Designing a minibinder against a DUF4920 domain-containing protein

A phenylalanine on a target helix, with several binder side chains gathered around it, distinguishes this site on a DUF4920 domain-containing protein from Sphingobacteriaceae. All structures and binding effects described here are computed, and none has been measured.

Target sequence: MKKIILSLTFCLFTAFAFAQDATSFEGKSFGEGVKKGDVITTAEVDAKLGKDTKKNMKVTGVVTLVCQKKGCFMNLALPNGETMFVNFKDYAFFMPKDLAGKKVVVDGFAERKETSVEDLKHFAEDAKKSEAEIAKITKPKKEIVFEAKGVVILEN

Starting binder, 66 residues: DEEEEGDDERERRRRERKEIAKLIYYLQTRIRFLQSSGSSPEIERIIDVFDILIDLLLELRAELRQ

Predicted starting complex, target first:
């Protein structure tokens, strides 16, 4: 009797674990979709990369901006008001332009990138920044970017 | 001789695809900075030009894939 009771309890716990592992990304899917596996938040990406320059992962976050022309990139919110740039593998798919404020899961890789001072100054000139603002650009910008092979928009 | 030219051409196409991907990334980065700087007709025109260039680069990259 104790062995039967323990087996029934184990099956119930196993069923719970399978239900959690089968977490559905029931939202609208793009590209290759999002494969099953552990999903981290944008706040955890830096720690997940550790000393690596590039690493595969699945990331959930809130969209702060989508490219208004083709939806060919987007930004996800980071904890301190920063953003993570997301582009799409081979540009095989694009995001709806009205995605800002919605939560997504991206499947692909994160990569540490550096933008040179020279490029940052050119970008600031493109954006019509003042000479005083441009002169303040003295250090390269280090950031984490993401290339997604698949995206799911979370409905709920 | 033609066999060697085929292998050399494939390697050149691979290098060219890599350079095109760098240009696309650079143009996307410029668009990203422009959009974070606000909206104006001048900024929108610059973004439109970069989008056209990205479209052309994507077509060129696709032609080099095979």
């Amino acid at each position: 009797m104790k062995k039967i009771i323990l087996s029934l309890t184990f099956c119930l716990f196993t069923a719970f674990a399978f239900a959690q592992d089968a977490t559905s990304f029931e939202g609208k899917s793009f590209g290759e979709g999002v494969k099953k596996g552990d999903v981290i938040t944008t706040a955890e990406v830096d720690a997940k990369l550790g000393k690596d320059t590039k690493k595969n992962m699945k990331v959930t976050g809130v969209v702060t901006l989508v490219c208004q022309k083709k939806g060919c990139f987007m930004n996800l919110a980071l904890p301190n008001g920063e953003t993570m740039f997301v582009n799409f593998k081979d540009y095989a798919f694009f995001m709806p332009k009205d995605l800002a404020g919605k939560k997504v899961v991206v499947d692909g890789f994160a990569e540490r990138k550096e933008t040179s001072v020279e490029d940052l100054k050119h970008f600031a000139e493109d954006a019509k920044k003042s000479e005083a603002e441009i002169a303040k650009i003295t250090k390269p910008k280090k950031e984490i970017v993401f290339e997604a092979k698949g995206v799911v928009i979370l409905e709920n | 001789d033609e066999e060697e030219e085929g292998d050399d051409e494939r390697e050149r196409r691979r290098r060219e695809r890599k350079e095109i991907a760098k240009l696309i990334y650079y143009l996307q980065t410029r668009i990203r900075f422009l959009q974070s700087s606000g909206s104006s007709p001048e900024i929108e025109r610059i973004i439109d030009v970069f989008d056209i260039l990205i479209d052309l680069l994507l077509e060129l990259r696709a032609e080099l894939r095979q």

The binder's first helix meets that phenylalanine, target F123, and the target aromatics F73, F85 and Y91. Its second helix faces charged target loops carrying K69, K70 and D90. Below, residues belong to the binder unless marked as the target's, and each variant is made from and compared with the best design so far.

1. Q to W at position 28 and R to M at position 30 are together predicted to be neutral and are not kept. The pose shifts. W28 still lies against target F85 but gives up hydrogen bonds to target Y91 and the C72 backbone, while M30 touches target D126 without the former salt bridge. New packing elsewhere may offset these polar losses.

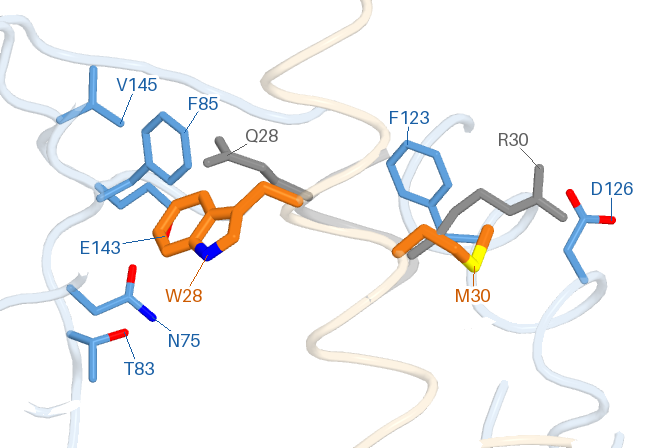
Q to W at position 28 and R to M at position 30 near target F85, F123 and D126, with old side chains gray, new ones orange and target residues blue. Dashes in these pictures mark polar contacts in a single prediction; a bond that most other predictions lack is treated as absent in the text.

2. With Y to E at position 25 and R to W at position 32, predicted affinity falls. Both original residues rest on target F85, and R32 pairs with target E143, as uncharged tryptophan cannot. The variant cannot be placed reliably, so its contacts are unknown.

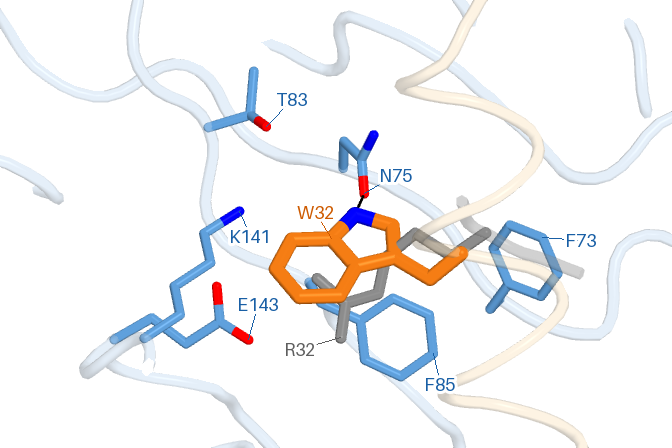
R to W at position 32, with target F73, F85 and E143.

3. D to Y at position 55 leaves predicted affinity about level, so the starting design stays. Tyrosine loses the salt bridge to target K70 but remains against it, suggesting that a ring along the lysine's hydrocarbon chain can stand in for the charge pair.

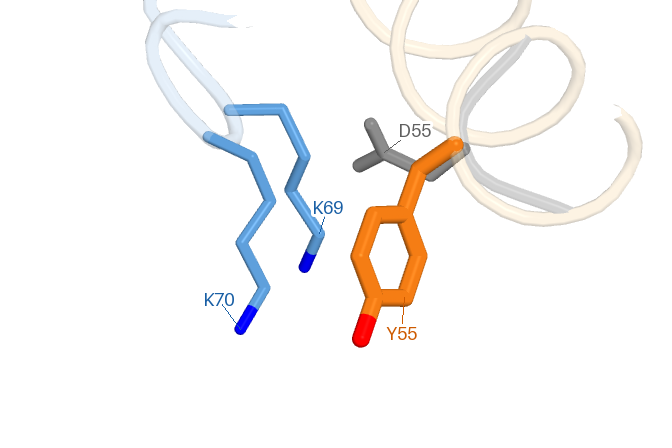
D to Y at position 55, with target K69 and K70.

4. L to E at position 53 is predicted to be beneficial and is carried forward. Neither residue has a lasting contact with the target. Elsewhere, F33 reaches target A124 and Q28 stops packing against target Y91, but the contacts do not clearly explain the gain.

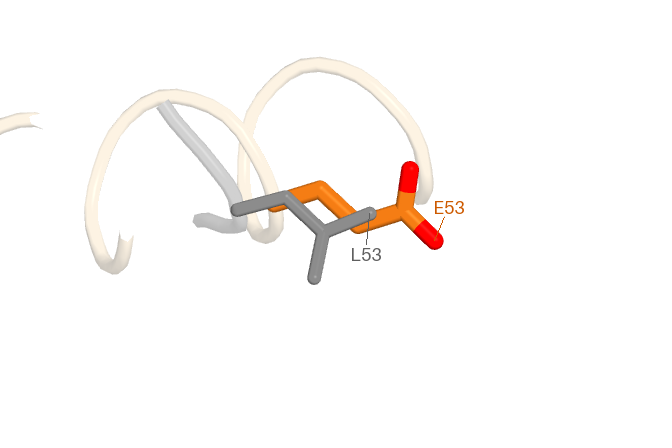
L to E at position 53, with no target residue close enough to draw.

5. R to I at position 32 and F to L at position 33 make predicted affinity fall sharply. Beforehand, R32 engages target F85 and E143, and F33 nestles among target L120, F123 and A124. No dependable pose emerges afterward, though losing both a charge pair and a broad ring is a plausible cause.

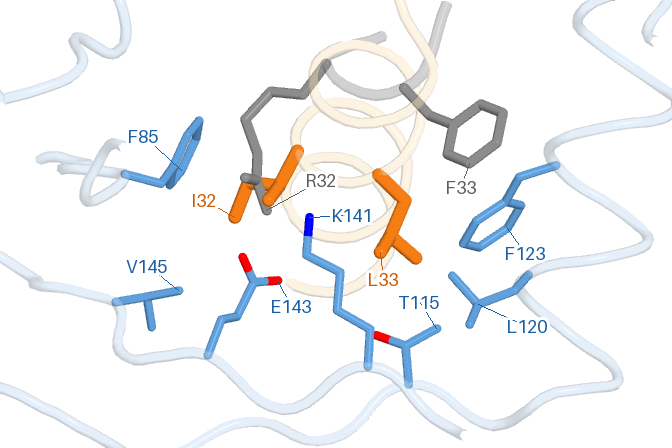
R to I at position 32 and F to L at position 33, with target F85, L120, F123 and E143.

6. L to K at position 34 with E to R at position 44 is predicted to be deleterious. L34 lies against target D126 and A127, whereas E44 has no steady partner. The new binding mode is uncertain; lysine may suit the small nonpolar surface of target A127 less well than leucine.

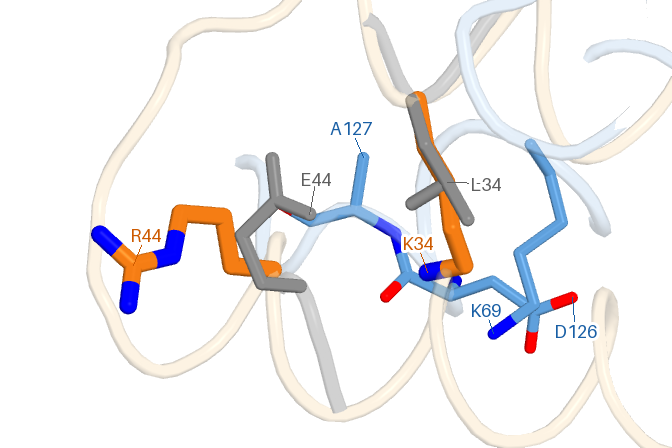
L to K at position 34 and E to R at position 44, with target K69, D126 and A127.

7. After A to S at position 21 and R to Y at position 61, predicted affinity rises, and both are kept. S21, like alanine, only grazes target Y91. Y61 forfeits arginine's salt bridge to target D90, yet still hydrogen bonds to that residue and adds packing against target Y91. This aromatic contact may explain the gain, although the replacements come together.

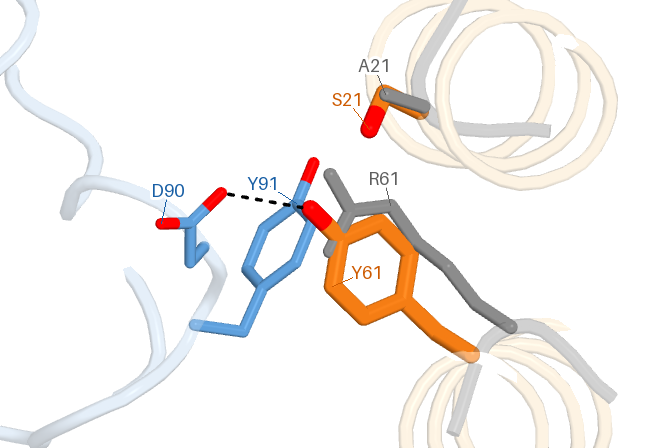
A to S at position 21 and R to Y at position 61, with target D90 and Y91.

8. F to L at position 33 with D to K at position 51 is predicted to be strongly deleterious. L33 retains target F123 but loses target L120 and A124. K51 hardly reaches target K69, and D48 loses its salt bridge to that lysine. Reduced packing and charge repulsion could both contribute.

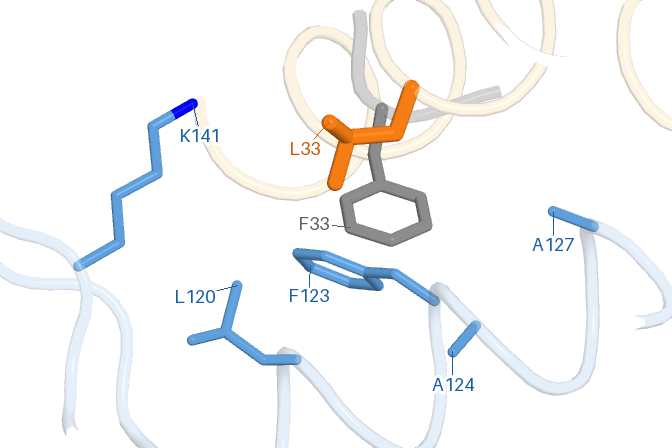
F to L at position 33, with target L120, F123 and A124.

9. G to S at position 6 is predicted to be neutral and is not retained. Neither residue steadily touches the target, and E42 loses contact with target K128 at no evident cost.

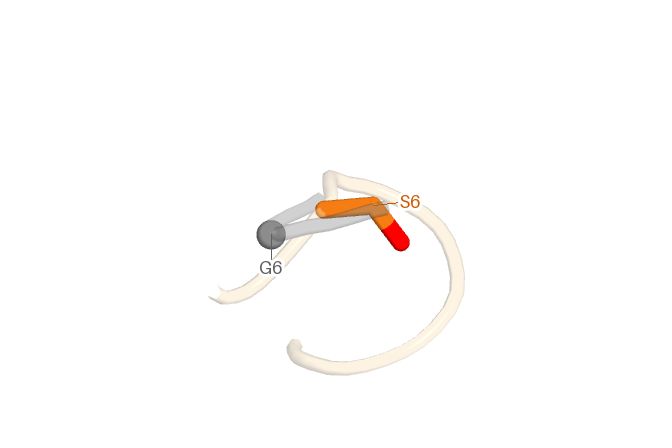
G to S at position 6, with no target residue close enough to draw.

10. With Y to K at position 26 and D to F at position 55, predicted affinity decreases. K26 loses the contact tyrosine makes with target F123, while F55 touches target K70 without a salt bridge. Since variant 3 tolerates a ring at position 55, losing Y26 is the likelier cause.

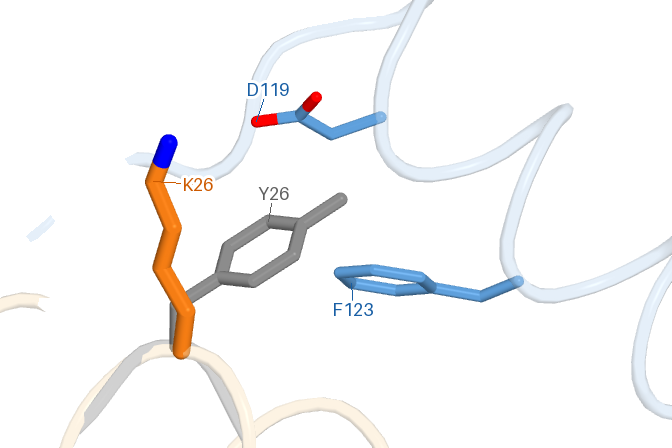
Y to K at position 26, with target D119 and F123.

11. D to Y at position 55 and Y to R at position 61 are jointly predicted to be deleterious. R61 restores the salt bridge to target D90 and touches target Y91. E59 takes over from position 55 in pairing with target K70, and D48 no longer pairs with target K69. The earlier neutral result for Y55 points toward the loss of Y61, though the surrounding sequence now differs.

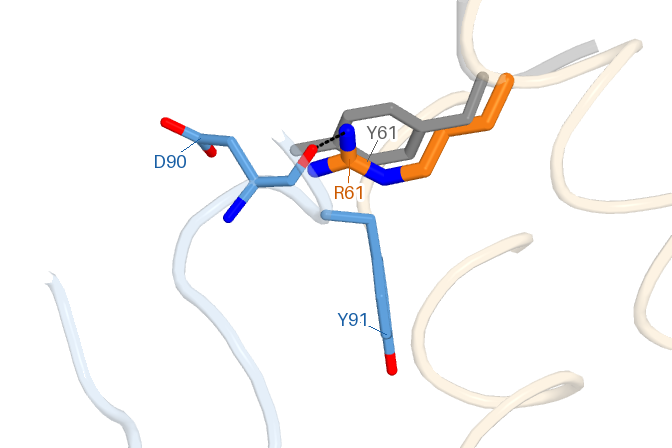
Y to R at position 61, with target D90 and Y91.

12. With T to L at position 29 and E to A at position 59, predicted affinity increases, and both are carried forward. Threonine touches only target F123, whereas the larger, nonpolar leucine spans target F85 and F123. Position 59 has no steady contact before or after, so L29 is the more plausible contributor. S21 and Q28 also gain hydrogen bonds to target Y91 and the C72 backbone, respectively, although F33 leaves target L120.

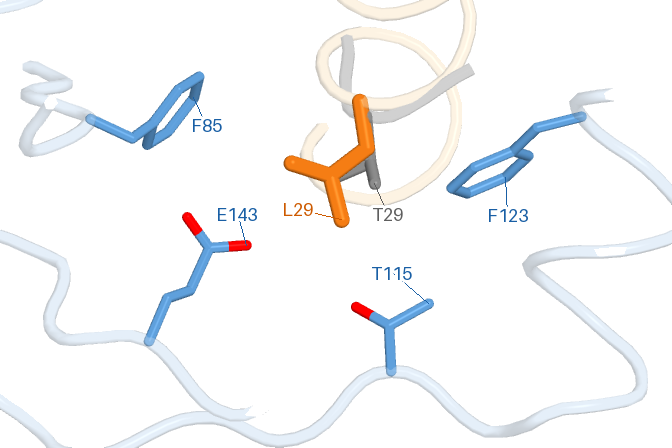
T to L at position 29, with target F85 and F123.

13. E to Y at position 44 leaves predicted affinity essentially unchanged and is set aside. Glutamate merely brushes target K69, and tyrosine finds no lasting partner, as fits a peripheral position.

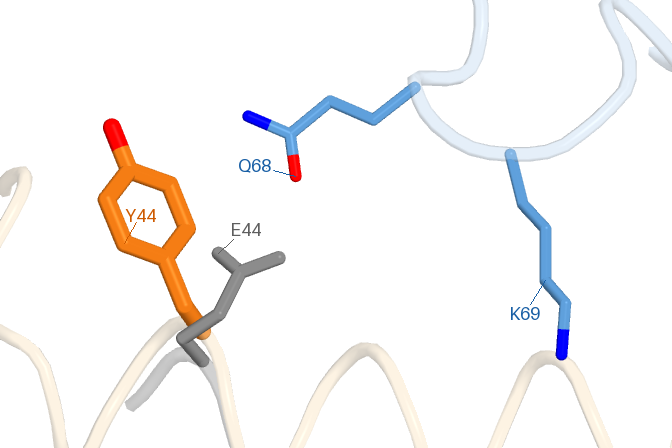
E to Y at position 44, with target Q68 and K69.

14. S to E at position 36 is predicted to be beneficial and is kept. Serine has no steady partner, but the longer glutamate hydrogen bonds to target N75. Hydrogen bonds also appear from R32 to target N75 and T83, and from Q28 to target N87. One helical turn from R32, E36 may help orient that arginine.

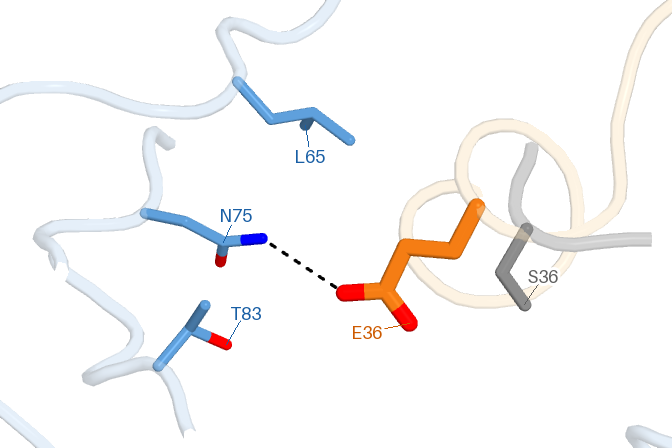
S to E at position 36, with target L65, N75 and T83.

15. After S to I at position 21 and R to K at position 65, predicted affinity falls. Isoleucine lacks the hydroxyl that bonds to target Y91, and K65 loses arginine's contact with target D90. Y61 also leaves target Y91, and R32 loses its bonds to target N75 and T83. Either replacement could be responsible.

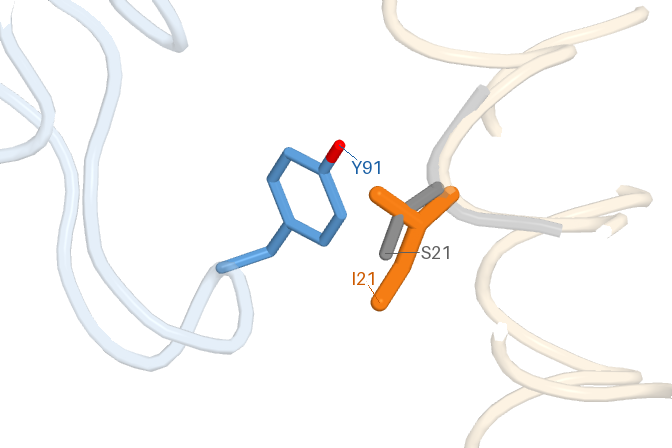
S to I at position 21, with target Y91.

16. E to Q at position 42 with Y to M at position 61 is predicted to be deleterious. Position 42 loses only a glancing contact with target K128. M61 still meets target Y91 but neither touches nor hydrogen bonds to target D90, which is probably the greater loss.

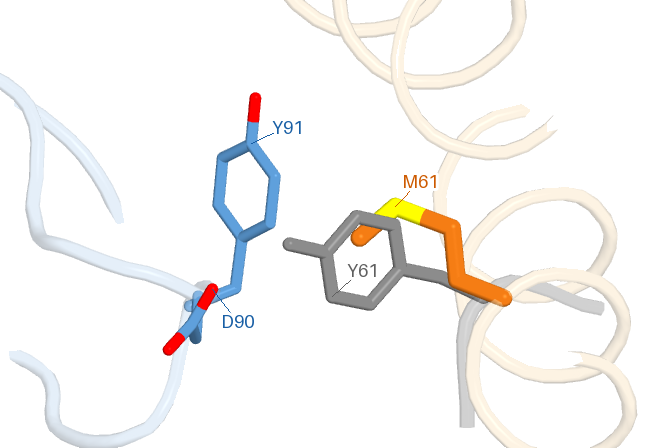
Y to M at position 61, with target D90 and Y91.

The best design overall is variant 14, with predicted affinity far above the start. It carries S21, L29, E36, E53, A59 and Y61.

Final binder: DEEEEGDDERERRRRERKEISKLIYYLQLRIRFLQESGSSPEIERIIDVFDIEIDLLLALYAELRQ

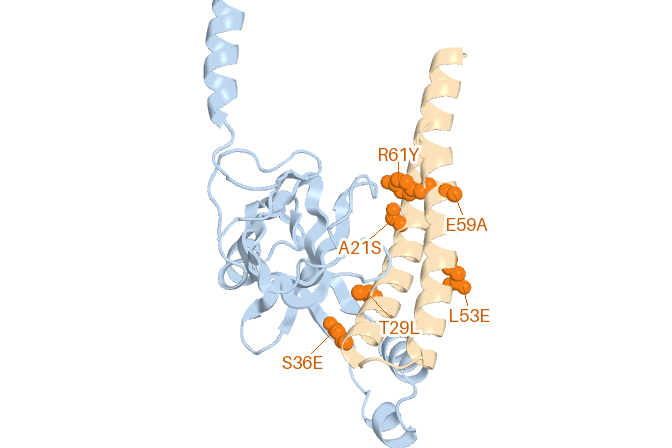
The final complex, with the target pale blue, the binder pale orange and side chains that differ from the start as orange spheres.

The predictions favor a first helix that covers target F85 and F123 with aromatic and nonpolar side chains: Y25, Y26, L29 and F33. Around these, they favor polar partners, with S21 bonding to target Y91, E36 to target N75, and R32 pairing with target E143. On the second helix, they favor tyrosine at position 61, which engages both target D90 and Y91, and acidic residues at positions 48 and 51 beside target K69. Position 55 tolerates tyrosine, and glutamate at position 53 helps for unclear reasons.

The predictions argue against shrinking F33, removing the charge of R32, putting a positive charge at position 51, or giving up the tyrosines at positions 25, 26 and 61. These cautions come from paired replacements, so each position's share remains an inference.